A helical surface that mixes oily side chains with both kinds of charge poses an awkward chemical problem. A binder has to cover the leucine, valine and isoleucine while accommodating the arginines and aspartates beside them. The target here, a DUF6477 family protein from Shimia, presents such a surface, and the binder is a nanobody. Every structure described is a model, and every gain or loss is a computed estimate with no measurement behind it.

The target sequence, possibly one domain of the protein, is: MQDILAKLDRLNRPRLLVRAAKAGATEYARDQDLRRHISHRNLPQYSEALSYLYELENTVDQQRRNGSAAYSIVKHIDLLIAMLGEAQLLRATQSF

The starting nanobody is: QVQLVESGGGLVQPGGSLRLSCAASRSISSFLAVGWYRQAPGKERESVASHFRRGLIIYADSVKGRFTISRDNAKNTVYLQMNSLKPEDTAVYYCTTEDPNTFAMSWGQGTQVTVSS

Co-folded model of the target and the binder:
Amino acid sequence: MQDILAKLDRLNRPRLLVRAAKAGATEYARDQDLRRHISHRNLPQYSEALSYLYELENTVDQQRRNGSAAYSIVKHIDLLIAMLGEAQLLRATQSF
Amino acid sequence: QVQLVESGGGLVQPGGSLRLSCAASRSISSFLAVGWYRQAPGKERESVASHFRRGLIIYADSVKGRFTISRDNAKNTVYLQMNSLKPEDTAVYYCTTEDPNTFAMSWGQGTQVTVSS
Repeated sequence: MQDILAKLDRLNRPRLLVRAAKAGATEYARDQDLRRHISHRNLPQYSEALSYLYELENTVDQQRRNGSAAYSIVKHIDLLIAMLGEAQLLRATQSF
Repeated sequence: QVQLVESGGGLVQPGGSLRLSCAASRSISSFLAVGWYRQAPGKERESVASHFRRGLIIYADSVKGRFTISRDNAKNTVYLQMNSLKPEDTAVYYCTTEDPNTFAMSWGQGTQVTVSS
């Protein structure tokens, strides 16, 4: 199975979204920001959360590419912030 | 539910300025984001500016450097300062909010901005 961090490194998204997500992630608070996307479950460990967020983000990006009326740029950026935040936390647990 | 009422639209010459206001019927401090969208005749609705409650501000590339979104939580009001207006800015402008729990959007009825010689 390919590493979830490697999958995230290969994501290609518009620069506006990436810049916004990076800026928002500097203030990422797991208990608040992750719960908007996983509000009805105990918060999973970092890699499990990332896997869930990755699949959800692919769905939202499909909505953007398709011009769907359901697409929200605010929701998309908020989701990307959580992905970057969880990735940073996961990387921190893997460092020595 | 929040009711949103926009004002400040009108006819202006190219290079001119307008300030849009959006009065909300309830507190805006708890929404995930407040913002402005626009729709020009024959075109799809597009995001213009978004202001997250934590201070992150996002602009469409076409308005960056010319438009400024701001908010006054005490007055439950969102503003859009539009400078250096161009004919391509002609559109109906909508104030929006995004719910922090459901991501549901609320929309005002819109205010017309026309930039014409």

Numbering runs sequentially along each chain, without an antibody scheme. At the outset, the binder's L32, A33, F52 and I58 cover a hydrophobic patch formed by the target's L16, A20, V74 and I77. The binder's R54 and F103 meet the more polar surface nearby. Each round modifies the best design so far and is compared with it.

Round 1 combines R to G at position 54, in CDR2, with F to Y at position 103, in CDR3. R54 forms a salt bridge with the target's D33 and hydrogen bonds to Q32 and the backbone of E27, while F103 rests against the target's R36, H37, K75 and D78. The variant ranks far lower. It has no reliable modelled pose, and the two replacements cannot be judged separately.

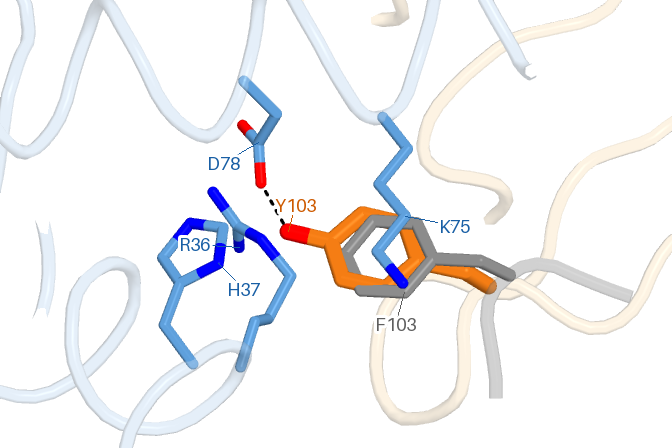
F to Y at position 103 beside R36, H37, K75 and D78, with the old side chain gray, the new one orange and target residues blue. Here and below, any dashes link polar atoms that lie close in one sampled model; a bond that most other predictions lack is treated as absent in the text.

Round 2 tries F to E at position 103, putting a carboxylate where the ring meets the target's R36, H37, K75 and D78. This ranks far lower, with no dependable placement of the binder. Despite the basic residues nearby, the pocket probably needs a broad nonpolar face, and D78 could repel an acid.

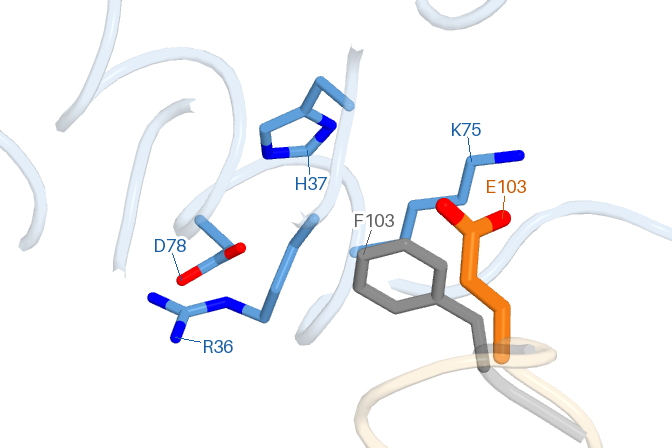
F to E at position 103, overlaid on the earlier pose near target R36, H37, K75 and D78.

In round 3 the replacement is R to S at position 54, the residue that engages the target's E27, Q32 and D33. The design falls far lower and its pose becomes uncertain. Serine presumably lacks both the reach and the charge to serve these partners.

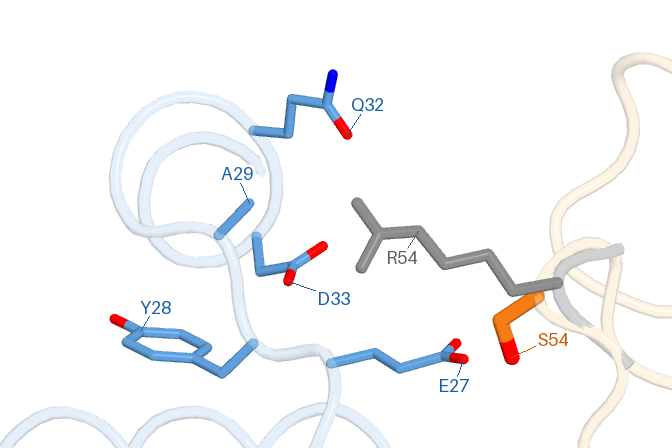
R to S at position 54, overlaid on the earlier pose near target E27, Q32 and D33.

Round 4 makes R to A at position 53, where the binder's arginine lies close to the target's equally positive R36. The result ranks far higher and becomes the best design so far. A53 makes no lasting contact, but neighbouring R54 trades its bonds to E27 and Q32 for a hydrogen bond to the target's G24 backbone and a second salt bridge, with D78. Relief of repulsion in this setting, the rearrangement of R54, or both may account for the gain.

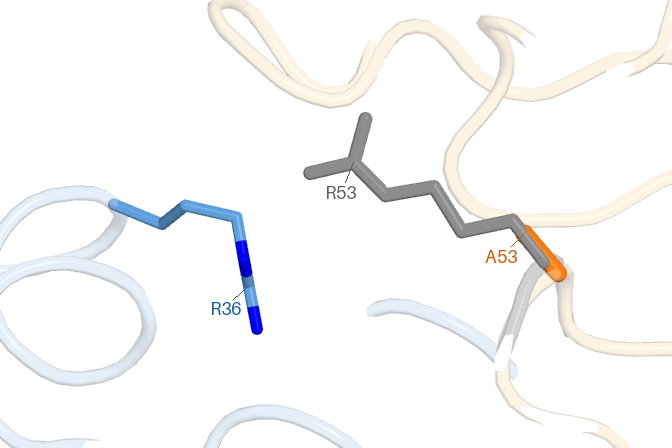
R to A at position 53, with target R36.

Round 5 introduces P to Y at position 100, a CDR3 proline that only grazes the target's R36. It ranks far lower, and no trustworthy pose emerges. The contacts do not explain why, although losing proline may alter the loop in this background.

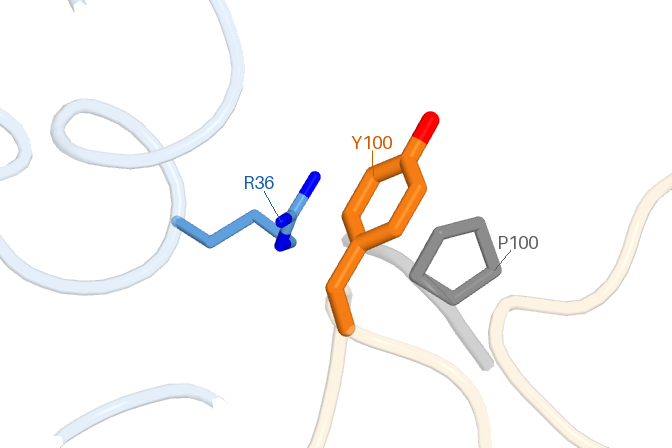
P to Y at position 100, overlaid on the earlier pose near target R36.

Round 6 pairs R to Q at position 54 with E to N at position 98. R54 now bridges the target's D33 and D78 and bonds to G24, while E98 hydrogen bonds to the target's S72 and lies against V74. The pair ranks far lower. N98 keeps both contacts, whereas Q54 merely brushes D33. The lost salt bridges are the likelier cause, consistent with round 3.

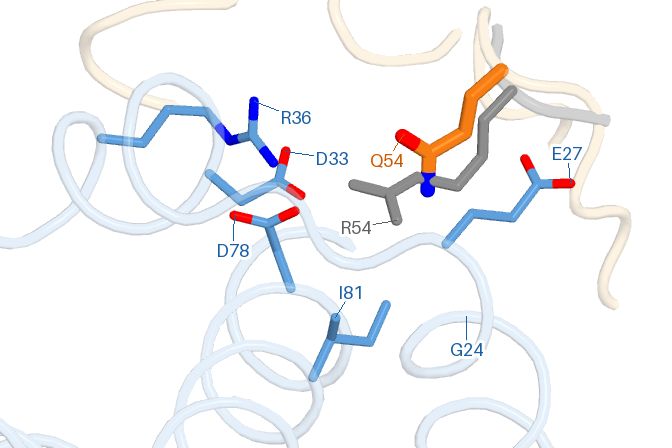
R to Q at position 54, with target residues including G24, D33 and D78.

Round 7 takes F to Y at position 103 on its own, adding a hydroxyl to the ring held among the target's R36, H37, K75 and D78. The design ranks lower. Y103 preserves the packing and adds hydrogen bonds to H37 and D78, but the binder's R54 loses its salt bridge to D78. The hydroxyl may compete for that aspartate, so extra hydrogen bonds need not be a net gain.

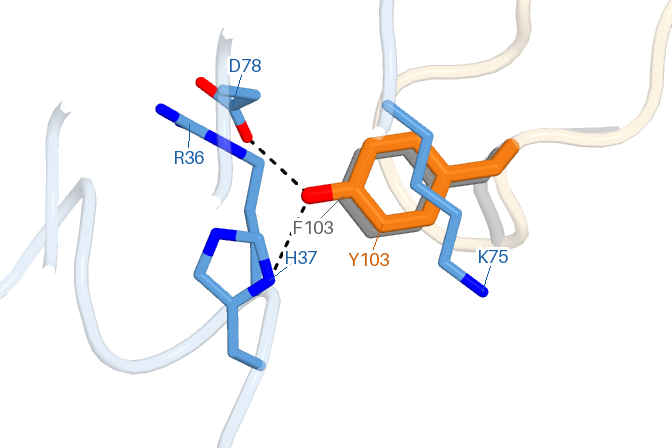
F to Y at position 103, with target R36, H37, K75 and D78.

In round 8, A to H at position 33 accompanies R to G at position 54. A33, in CDR1, sits against the target's V74, and R54 holds G24, D33 and D78. The variant comes out far lower, without a credible pose. Histidine may crowd V74, but removing the arginine could be enough by itself.

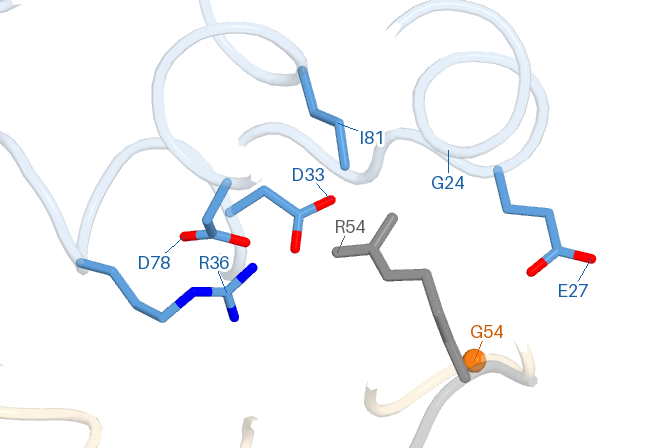
R to G at position 54, overlaid on the earlier pose near target G24, D33 and D78.

Round 9 brings Y to M at position 59 and E to L at position 98. Y59 has only a glancing contact with the target's L16, and E98 touches S72 and V74. Together they rank far lower. The binder cannot be placed with confidence, leaving the responsible replacement unknown.

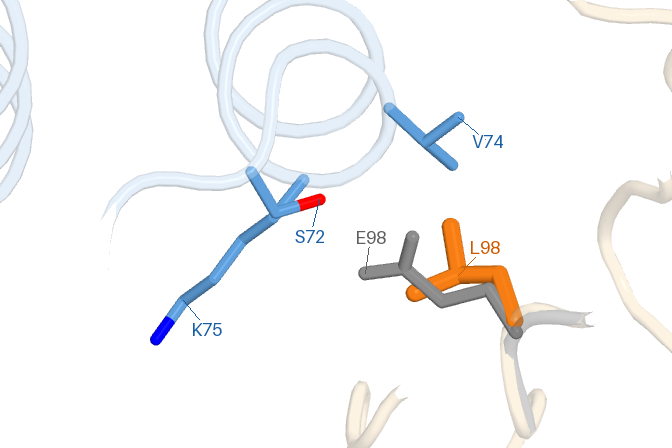
E to L at position 98, overlaid on the earlier pose near target S72, V74 and K75.

Round 10 tests L to Y at position 32 and G to Y at position 55. L32 nestles among the target's R36, V74 and D78, whereas G55 has no persistent partner. The ranking is far lower and the pose is unresolved. Either ring could be too bulky, and the CDR2 loop may depend on glycine's flexibility.

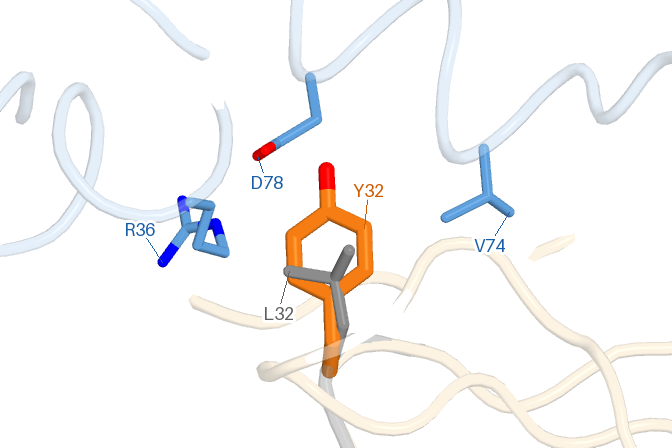
L to Y at position 32, overlaid on the earlier pose near target R36, V74 and D78.

Round 11 makes I to V at position 58 and E to T at position 98. I58 covers the target's L16, A20 and I77, and E98 still meets S72 and V74. This design ranks higher, and both replacements are carried forward. V58 retains the same partners, T98 keeps V74 but gives up the bond to S72, and the binder's framework S47 now contacts the target's I73. Smaller side chains may let the surfaces settle closer, though neither can be credited alone.

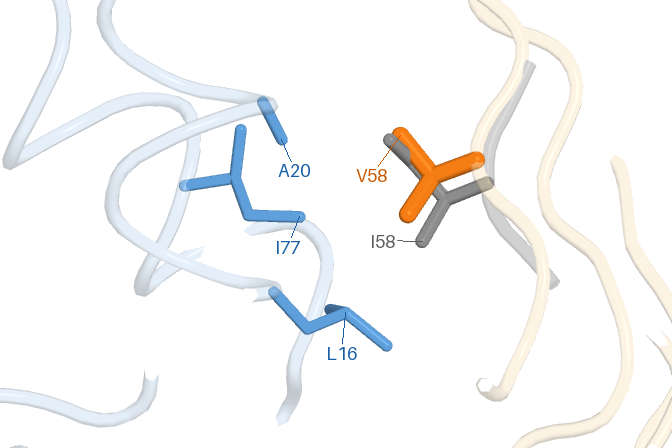
I to V at position 58, with target L16, A20 and I77.

Round 12 applies A to R at position 53 and P to Y at position 100. A53 has no regular target contact, and P100 just skims the target's R36. The combination ranks higher and becomes the best design so far. Y100 hydrogen bonds to R36, while the restored R53 has no steady partner and no longer shows its close approach to that arginine. R54 returns from G24 to E27 and Q32, and the S47 contact disappears. Arginine at 53 and tyrosine at 100 each fared poorly earlier, so their effects seem to depend on each other or on the replacements at 58 and 98.

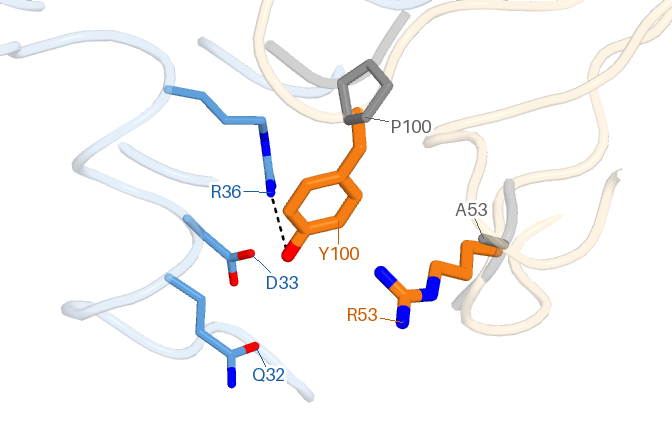
P to Y at position 100 and A to R at position 53, with target Q32, D33 and R36.

Round 13 joins S to G at position 50 with L to Q at position 56. S50 lightly touches the target's I73 and V74, and L56 loosely borders A20, A23, G24, I77 and I81. The variant ranks far lower. G50 loses contact, Q56 presses against A23 and G24, and Y100 gains a hydrogen bond to the target's Q32. A polar amide may suit this oily patch poorly, or glycine may loosen the binder.

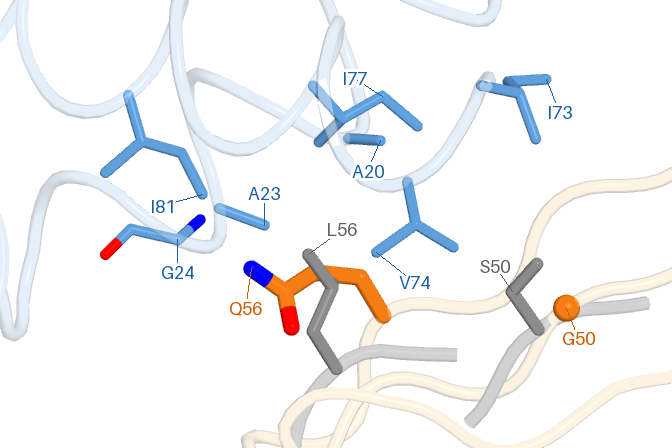
L to Q at position 56 and S to G at position 50, with target residues including A23, G24, I73 and V74.

Round 14 combines L to S at position 56, beside that same patch, with F to Q at position 103, in the pocket of the target's R36, H37, K75 and D78. It places far lower, with no convincing pose. Both replacements remove nonpolar surface, a plausible cause given rounds 2 and 13.

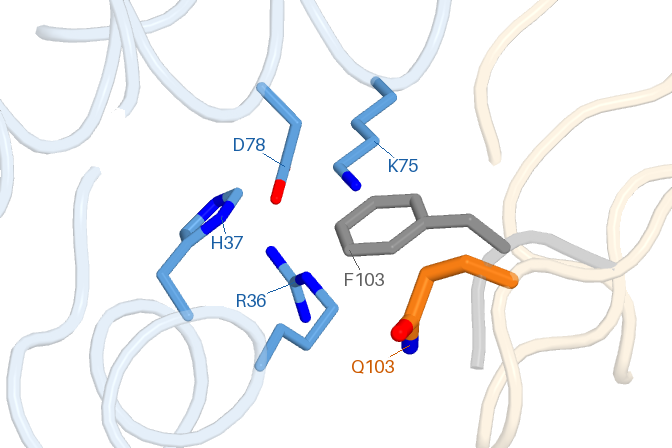
F to Q at position 103, overlaid on the earlier pose near target R36, H37, K75 and D78.

In round 15 the replacements are F to L at position 52 and Y to W at position 59. F52 spans the target's V74 and I77, while Y59 is at the fringe of L16. The design ranks far lower. L52 reaches only V74, and W59 gains nothing on L16. Reduced cover of I77 may be responsible, but a cost from tryptophan cannot be excluded.

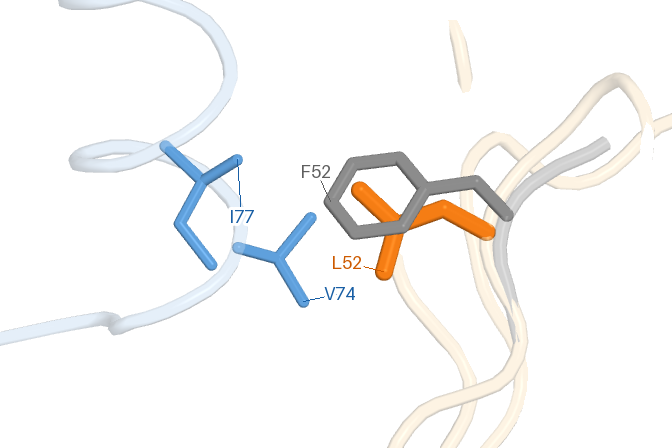
F to L at position 52, with target V74 and I77.

Round 16 couples L to S at position 32, which contacts the target's R36, V74 and D78, with Y to W at position 59, next to L16. This too ranks far lower. S32 hydrogen bonds to R36 but abandons V74 and D78, and Y100 now leans on R36 without bonding to it. Lost packing is a likely contributor, although W59, still marginal at L16, is shared with the previous round.

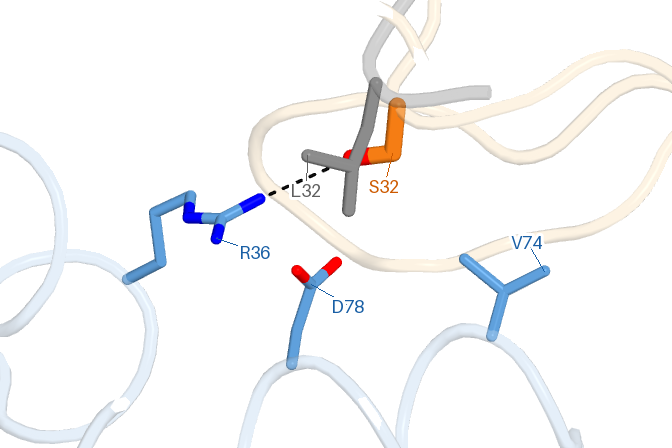
L to S at position 32, with target R36, V74 and D78.

The best design overall is that of round 12, which ranks far higher than the start and has a confidently predicted interface. It differs by I to V at position 58, E to T at position 98 and P to Y at position 100.

Its sequence is: QVQLVESGGGLVQPGGSLRLSCAASRSISSFLAVGWYRQAPGKERESVASHFRRGLIVYADSVKGRFTISRDNAKNTVYLQMNSLKPEDTAVYYCTTTDYNTFAMSWGQGTQVTVSS

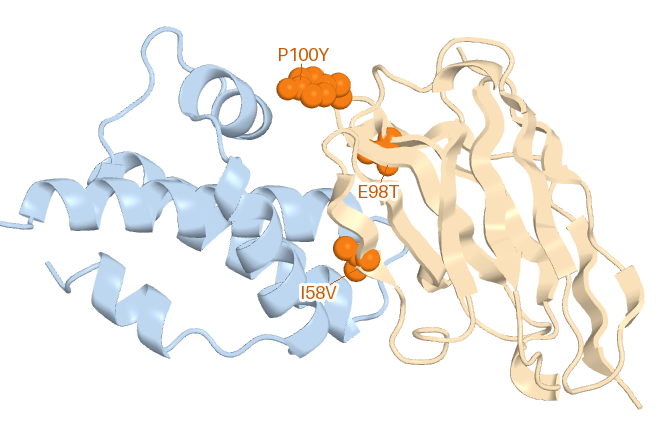
The final complex, with the target pale blue, the binder pale orange and side chains that differ from the start as orange spheres.

The predictions favor a binder that covers the target's hydrophobic patch and holds the charged surface beside it. On the binder, L32, A33, F52 and T98 gather around the target's V74, while V58 covers L16, A20 and I77. Position 54 calls for arginine, long and positive enough to reach the target's D33 and bond to its neighbours. Position 103 prefers phenylalanine against R36, H37, K75 and D78, where even an added hydroxyl costs something. Tyrosine at 100 can bond to R36, but is favored only alongside R53, V58 and T98.

The clearest things to avoid are short or neutral side chains at 54 and polar ones at 103. On the weaker evidence of paired replacements, the predictions also discourage polar residues at 32 and 56, bulky rings at 32, 33 and 55, a smaller residue at 52, and replacing S50 or Y59. Positive charge near the target's R36 deserves caution, since its predicted cost varies with the residues around it.